Q: The target is a thioredoxin domain-containing protein from Mycoplasmoides.

Target sequence: MKSYITVETAAQFKKLLETEKFLIVDYFATWCPPCKMFSNTLDTVIVNDSLSNSIQIVKVNVDDLTDIASQQGVHTLPTVAFYHQGKEVHRFFGFKPIAAFLEETKHAFGESAIK

Starting minibinder: MEELVEAFRKVGVEEEVIEEAIELLEEVLSKKGRFVAFLVFEKEDGRKGINVYVPPGEDAEEIEERWERIMEEHLGWELAEDFKLKIV

Co-folded model of the target and the binder:
């Protein structure tokens, strides 16, 4: 079971894109109510060990890493983006409960993404 | 902002209302480092609404008042309550 990583620096984010085969990025802000709701979805997914071990989840606070969020085209929160070998392959917007999030993850990474 | 346009369309908001609402939110987003959040919700009677959240700022109260005016003028005061812009 992998925990999520809260990204602290731009260099760390770039390294995660380079090293992780499958990366899910949750772009959030602490003032954002639907972001807090989605954080609960991610917590449940981690506790339930629902995702393939090859997937790393990271969180980017857009107020701390504003240039990264802007460079990645983030305008609305939450935005959840899916990267395969450093290339974005899918994104969705807004709060989603666990079943919907798992469907988005299967869409992005295939059926093997879910245990 | 296509994601918010689609959310409004799915809830049944008319295109003219969407255009005015999005134009206003683009003013918020035109400043560097600005983001908005939104939540689609469903009421007990099955009707859906959308709350938009903006961070505090110099113009936030003016934007909130303009948003309220757009919604009330197009939807009427009752339905406008389902489409609030909130300063967080």
């Amino acid at each position: 079971m992998k925990s999520y990583i809260t990204v602290e620096t731009a260099a760390q984010f770039k390294k995660l894109l380079e090293t992780e085969k499958f990366l899910i990025v949750d772009y959030f802000a602490t003032w954002c109510p639907p972001c807090k709701m989605f954080s609960n979805t991610l917590d449940t997914v981690i506790v339930n060990d629902s995702l393939s071990n090859s997937i790393q989840i990271v969180k980017v606070n857009v107020d701390d890493l504003t240039d990264i969020a802007s460079q990645q085209g983030v305008h609305t929160l939450p935005t959840v983006a899916f990267y395969h070998q450093g290339k974005e392959v899918h994104r969705f917007f807004g709060f989603k409960p666990i079943a919907a999030f798992l469907e988005e993850t299967k869409h992005a990474f295939g059926e093997s993404a879910i245990k | 902002m296509e994601e918010l346009v689609e959310a409004f369309r799915k809830v049944g908001v008319e295109e003219e209302v969407i255009e005015e609402a999005i134009e206003l939110l683009e003013e918020v987003l035109s400043k560097k480092g600005r983001f908005v959040a939104f939540l689609v919700f469903e009421k007990e009677d099955g009707r859906k609404g959308i709350n938009v959240y903006v961070p505090p700022g110099e113009d936030a109260e003016e934007i909130e008042e303009r948003w309220e005016r757009i919604m009330e003028e197009h939807l009427g005061w009752e339905l406008a309550e389902d489409f609030k812009l909130k300063i967080v």

A: All structures and effects on binding here come from prediction, not measurement.

Q: What does the binder mutation E3→F, in the first helix, do?

A: Predicted affinity is about the same, so the parent, the best design so far, stays. E3 hydrogen-bonds to target T76 and lies against target F93. Phenylalanine keeps only the F93 contact, while binder F35 and F38 pick up target W31 and G94. The hydrogen bond seems dispensable, or else the new packing offsets its loss.

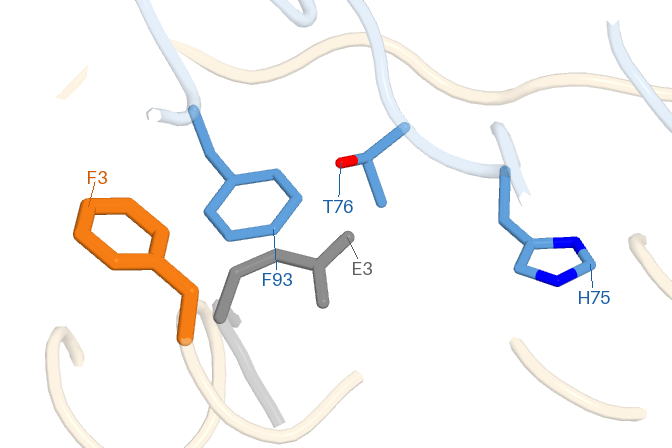
E3→F near target H75, T76 and F93, with the old side chain gray, the new one orange and target residues blue. In every panel, a dashed line is a polar contact in that particular model; the text goes by what most predictions agree on, which may be fewer bonds.

Q: What about F35→L in a loop, with F38→W in the first strand?

A: Predicted affinity is far lower, and the variant has no reliable placement on the target. In the parent, F35 nestles among target V62, T66, A69, V74, H75 and L77, while F38 covers target T76 and F93. Leucine may underfill one site or tryptophan crowd the other, but their effects cannot be separated.

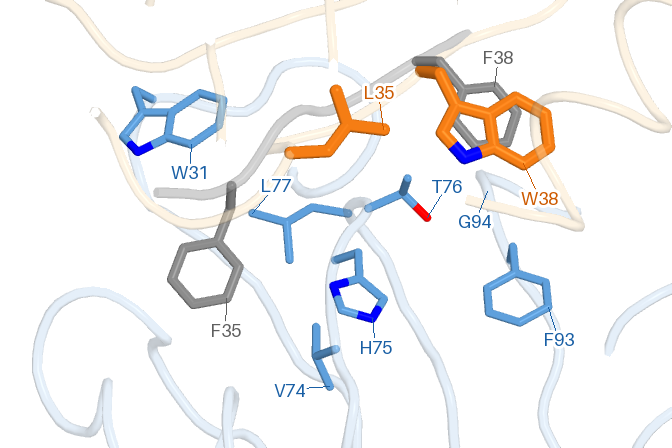
F35→L and F38→W, overlaid on the parent's pose, near target V74, H75, T76, L77 and F93.

Q: How does Y53→H, in the second strand, fare?

A: It gives a much lower predicted affinity. The tyrosine rests against target P33 and P34, whereas histidine reaches only P33. Proline rings offer a nonpolar surface, which the smaller, more polar histidine probably covers poorly. A new contact between binder F35 and target W31 does not compensate.

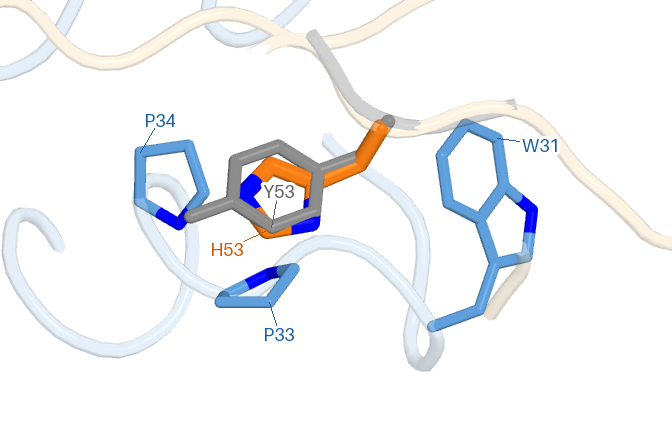
Y53→H beside target W31, P33 and P34.

Q: And V36→T with A37→H, where the loop enters the first strand?

A: Predicted affinity falls sharply, and no dependable complex emerges. The backbone of the parent's V36 hydrogen-bonds to the backbones of target H75 and L77, and A37 tucks its methyl group among target W31, C32, P34 and L77. Histidine may be too big for that space, though the more polar threonine could also contribute.

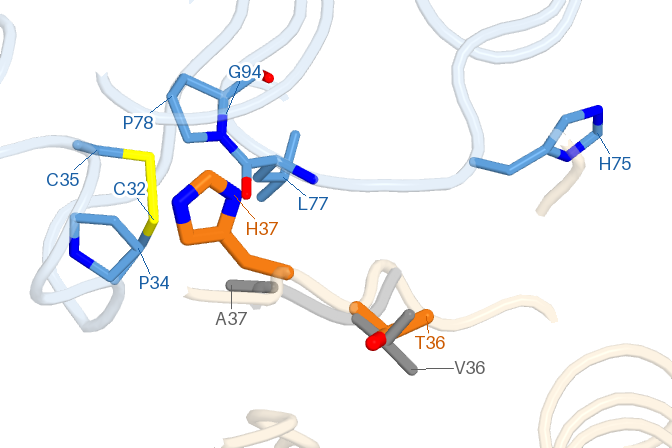
V36→T and A37→H, overlaid on the parent's pose, near target C32, P34, H75 and L77.

Q: What happens with L29→I in the second helix and P55→K in a loop?

A: This variant is far lower in predicted affinity, with its position on the target uncertain. L29 only grazes target H75, while P55 sits against target W31. Lysine replaces a rigid ring suited to an aromatic face with a flexible, charged chain. That is a plausible cause, but isoleucine could also disturb the helix.

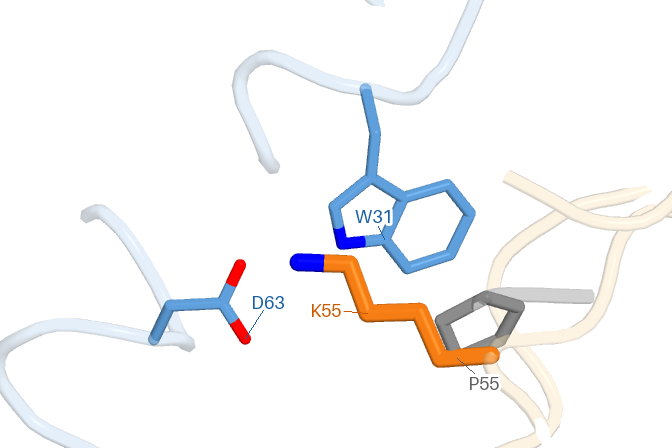
P55→K, overlaid on the parent's pose, near target W31 and D63.

Q: What comes of the loop mutations G33→Q and F35→I?

A: Predicted affinity is much lower, and the binder finds no convincing fit. G33 just brushes target T66, and glutamine would restrict the backbone shapes that glycine allows. Isoleucine, short and branched, may be unable to fill the hollow that holds the F35 ring. Either could be responsible.

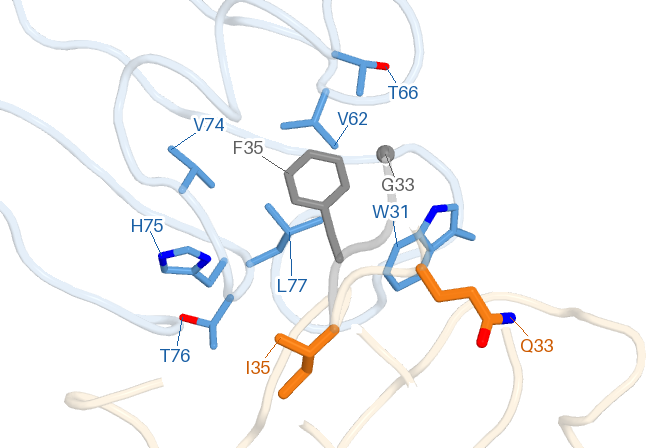
G33→Q and F35→I, overlaid on the parent's pose, near target V62, T66, V74, H75 and L77.

Q: What does Y53→M do?

A: Predicted affinity is essentially unchanged, and the parent is kept. Methionine touches both target P33 and P34, as tyrosine does, and binder M1 gains a contact with target T76. Set beside the histidine result, this suggests that covering both prolines with nonpolar surface matters more than having a ring.

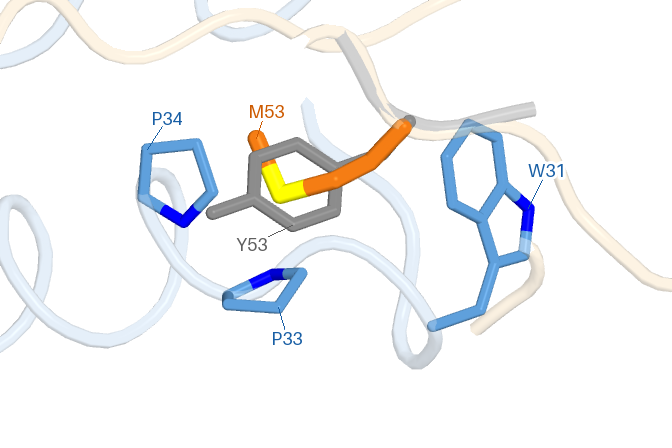
Y53→M beside target W31, P33 and P34.

Q: What about V5→A and K10→E, both in the first helix?

A: Predicted affinity is higher, and this variant becomes the parent. Neither position touches the target consistently, before or after. Binder M1 now meets target T76, but it also does so with Y53→M, which brings no gain, so the contacts do not explain the result. Alanine favors helices and glutamate shifts the surface charge, so an indirect effect of either is possible.

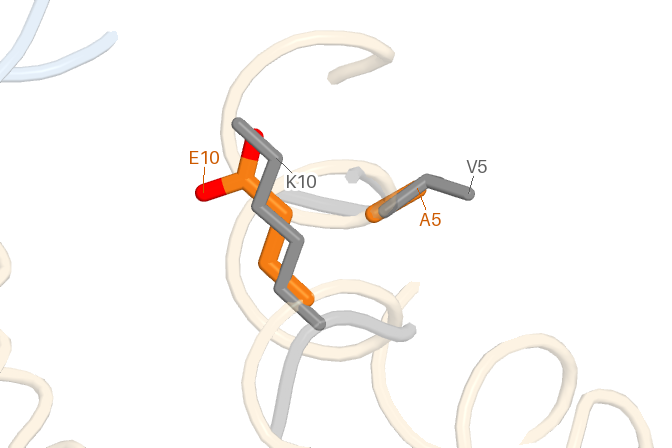
V5→A and K10→E, with no target residue close enough to be drawn.

Q: How does M1→H, at the N-terminus, fare with G33→Q?

A: Predicted affinity is far lower than the new parent's. M1 lies against target T76, whereas histidine only skims target H75 and T76. Glutamine loses the glycine's faint touch on target T66, and binder E3 loses its hydrogen bond to T76. Both variants carrying G33→Q fare badly, but each includes another mutation, so its role remains a suspicion.

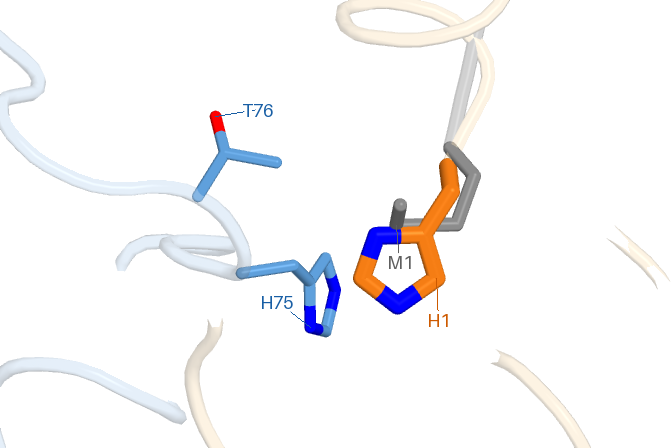
M1→H near target H75 and T76.

Q: And E3→M with L39→Y in the first strand?

A: The pair lowers predicted affinity greatly. Methionine stays against target T76 and F93 without the hydrogen bond, and tyrosine meets target P34, M37 and F95, as leucine does in this parent. Binder F35 gains target W31, but binder A37 loses target P34. Since E3→F gives up the same hydrogen bond at no evident cost, the bulky tyrosine may be prying the strand away, though that is untested alone.

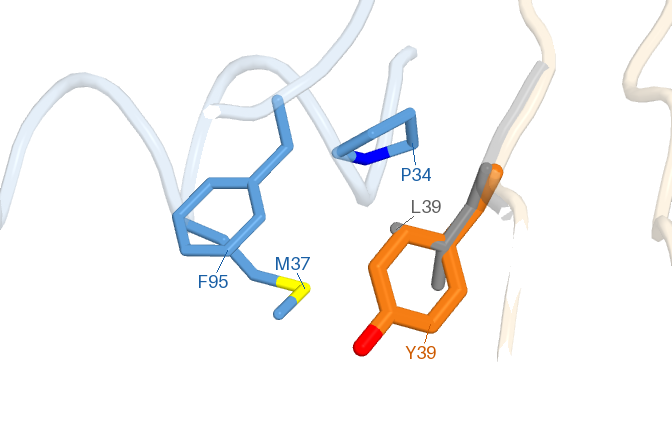
L39→Y beside target P34, M37 and F95.

Q: What is the effect of E3→L with Y53→R?

A: Predicted affinity drops steeply, leaving no trustworthy arrangement of the two proteins. Leucine cannot make the glutamate's hydrogen bond to target T76, and arginine brings a charge to the position covering target P33 and P34. The latter fits the idea that these prolines prefer a nonpolar partner, but the pair does not prove it.

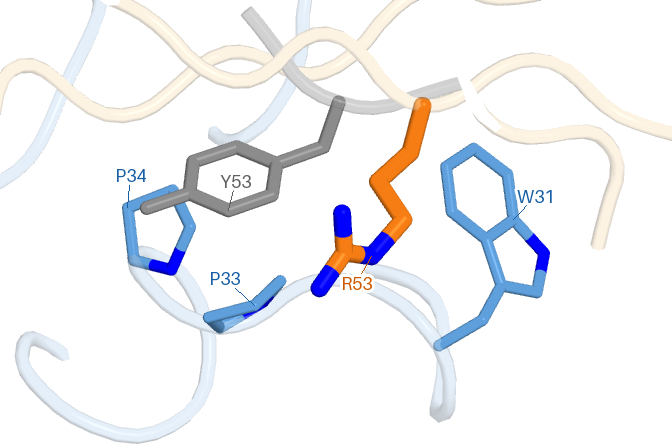
Y53→R near target W31, P33 and P34.

Q: What about G33→Y and V36→L?

A: Here predicted affinity is lower. Tyrosine makes no lasting target contact, whereas glycine lightly touches target T66. Leucine preserves the valine's backbone hydrogen bonds to target H75 and L77 and its contact with T76. So little changes that the contacts hardly explain the decline, though losing glycine might strain the loop.

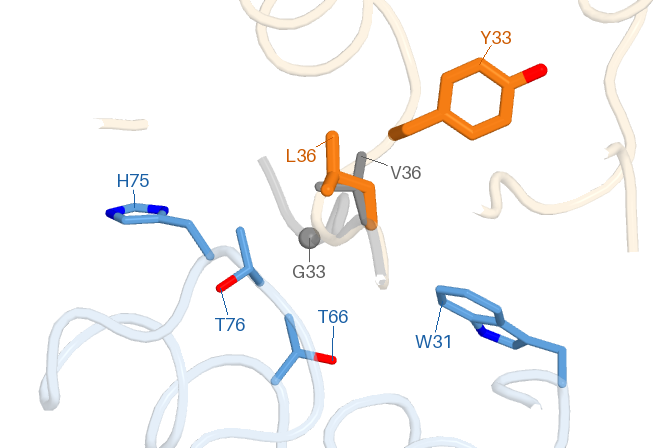
G33→Y and V36→L near target W31, T66, H75 and T76.

Q: How does F35→L do when paired with L39→N?

A: Predicted affinity is much lower. Leucine retains target V62, H75 and L77 but loses T66, A69 and V74. Asparagine retains target P34 but loses M37 and F95. Binder V36 also loses its backbone bond to target H75, and both it and binder M1 slip off target T76, although binder E3 gains a bond to the T76 backbone. Thinner hydrophobic packing at both sites probably loosens the segment between them.

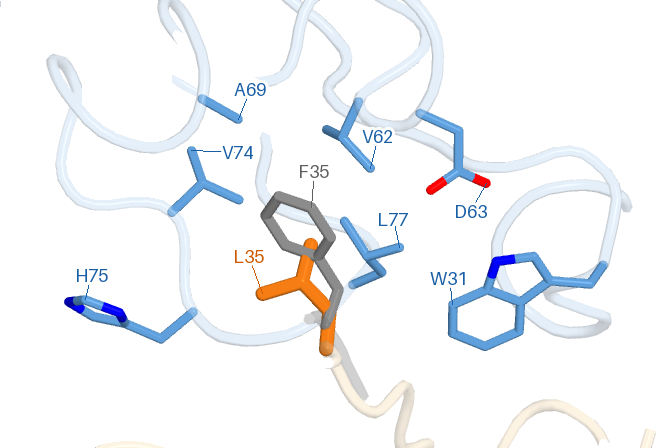
F35→L near target V62, A69, V74, H75 and L77.

Q: And E3→Q with F38→T?

A: This variant has a lower predicted affinity. Glutamine keeps target F93 but loses T76, hydrogen bond included. Threonine maintains the backbone bond to target L77 but gives up the ring's contacts with target T76, F93 and G94, while binder F35 gains target W31. E3→F sheds the same T76 contacts without a net penalty, so the missing ring at 38 is the likelier cause.

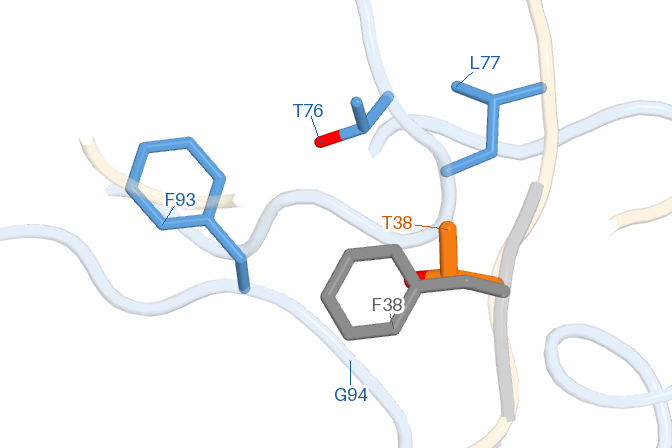
F38→T near target T76, L77, F93 and G94.

Q: What do V54→I in the second strand and W67→Y in the third helix do?

A: They raise predicted affinity, and both carry forward into the parent. Valine has no persistent target contact, and the slightly larger isoleucine just reaches target W31. Position 67 stays off the interface with either ring. So faint a contact explains little. The binder's internal packing may be involved, and neither mutation can be credited alone.

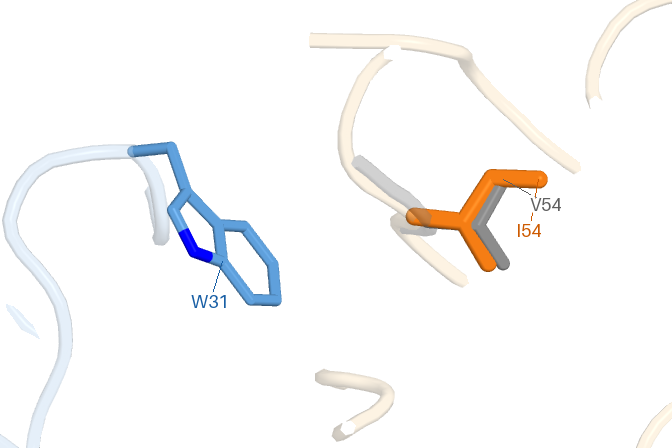
V54→I near target W31.

Q: What happens with G57→F, in the loop after the second strand?

A: Predicted affinity is higher, so this becomes the parent. Neither glycine nor phenylalanine contacts the target consistently, so the contacts offer no explanation. One possibility is that the change steadies the loop carrying binder P55, which lies against target W31.

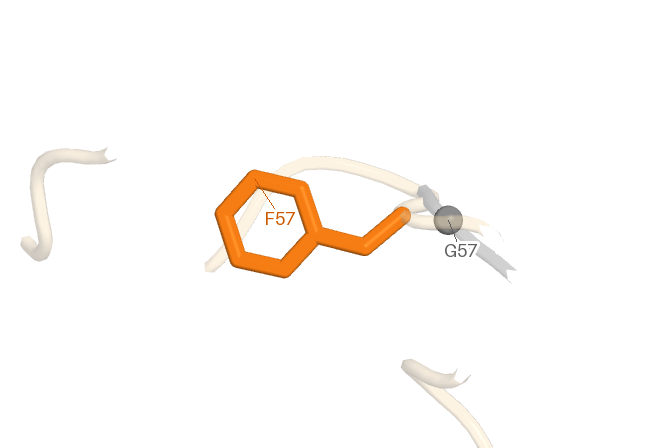
G57→F, with no target residue close enough to be drawn.

Q: What about V36→H and A37→M?

A: Predicted affinity is far lower, with no well-defined binding position. Methionine is much longer than the alanine enclosed by target W31, C32, P34 and L77. Pushing the binder outward there could break the neighboring backbone bonds from position 36 to target H75 and L77, although histidine might disrupt them itself.

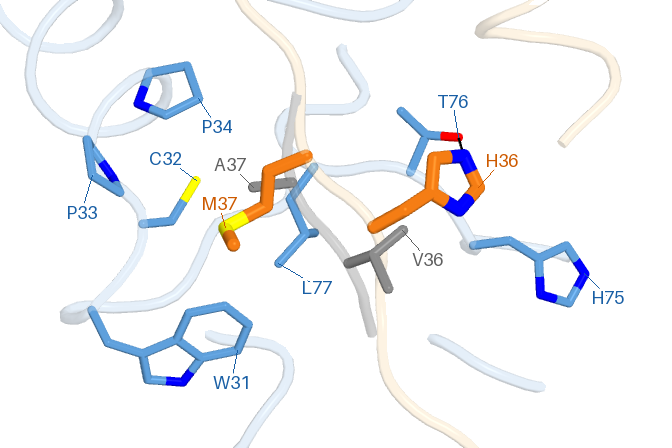
V36→H and A37→M near target W31, C32, P34, H75 and L77.

Q: How do V36→I and P55→A fare?

A: Predicted affinity falls a long way, and the modelled complex is unreliable. Isoleucine is a modest change at a position that bonds to target H75 and L77 through its backbone. Alanine removes the proline ring from target W31 and frees the loop. Both variants lacking P55 fare this badly, which suggests it matters, though neither isolates it.

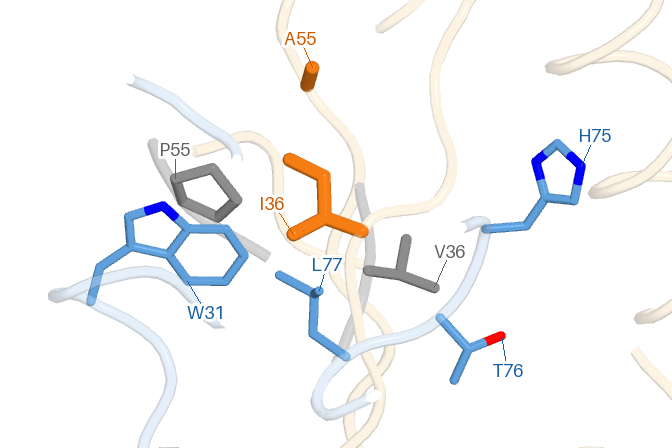
V36→I and P55→A near target W31, H75, T76 and L77.

Q: And A37→V?

A: Predicted affinity is much lower. Valine touches the same target residues as alanine: W31, C32, P34 and L77. However, binder F38 loses its backbone bond to L77, binder F35 loses target T66, and binder M1 loses target T76. The extra bulk seems to wedge the strand away, which also fits the histidine and methionine variants.

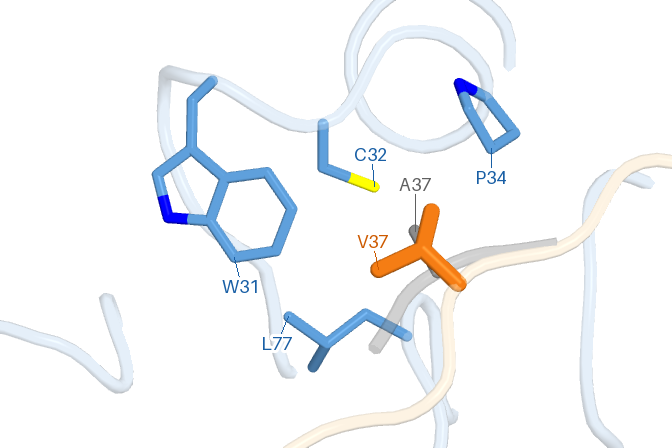
A37→V among target W31, C32, P34 and L77.

Q: Which design is best overall?

A: The one carrying V5→A, K10→E, V54→I, W67→Y and G57→F. Its predicted affinity is far higher than the starting design's, and its interface is modelled with confidence.

Final sequence: MEELAEAFREVGVEEEVIEEAIELLEEVLSKKGRFVAFLVFEKEDGRKGINVYIPPFEDAEEIEERYERIMEEHLGWELAEDFKLKIV

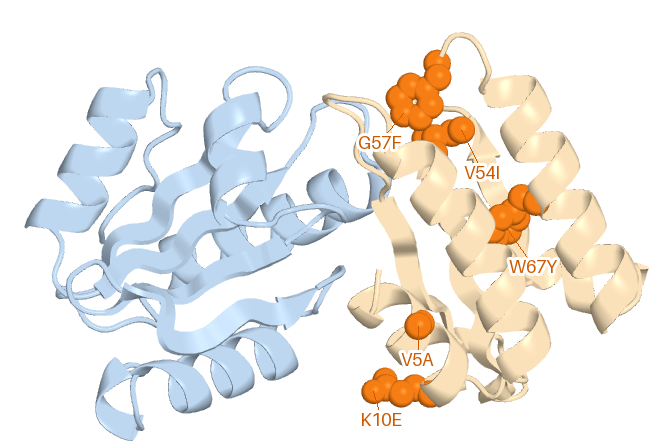
The whole final complex, with the target pale blue, the binder pale orange and side chains that differ from the start as orange spheres.

Q: What does this target want from a binder?

A: The predictions favor a close-fitting segment at binder positions 35 to 39, with the backbones of V36 and F38 hydrogen-bonded to target H75 and L77. Position 37 needs to be small, since even valine is costly in the space beside target W31, C32 and P34. Position 53 needs nonpolar surface spanning target P33 and P34, which tyrosine or methionine supplies and histidine does not.

On the less certain evidence of paired mutations, they favor phenylalanine at 35 for the hollow around target V62, V74 and L77, phenylalanine at 38 over target T76 and F93, leucine at 39 against target P34, M37 and F95, proline at 55 against target W31, and glycine at 33. Binder M1, E3 and V88 add contacts at the edges, and position 3 also accepts phenylalanine.

The things to avoid are bulk at 37, smaller or polar replacements for the hydrophobic anchors, and anything that disturbs the backbone pairing. The gains in predicted affinity all come from positions with little or no target contact, so the predictions favor preserving this interface while varying the scaffold around it.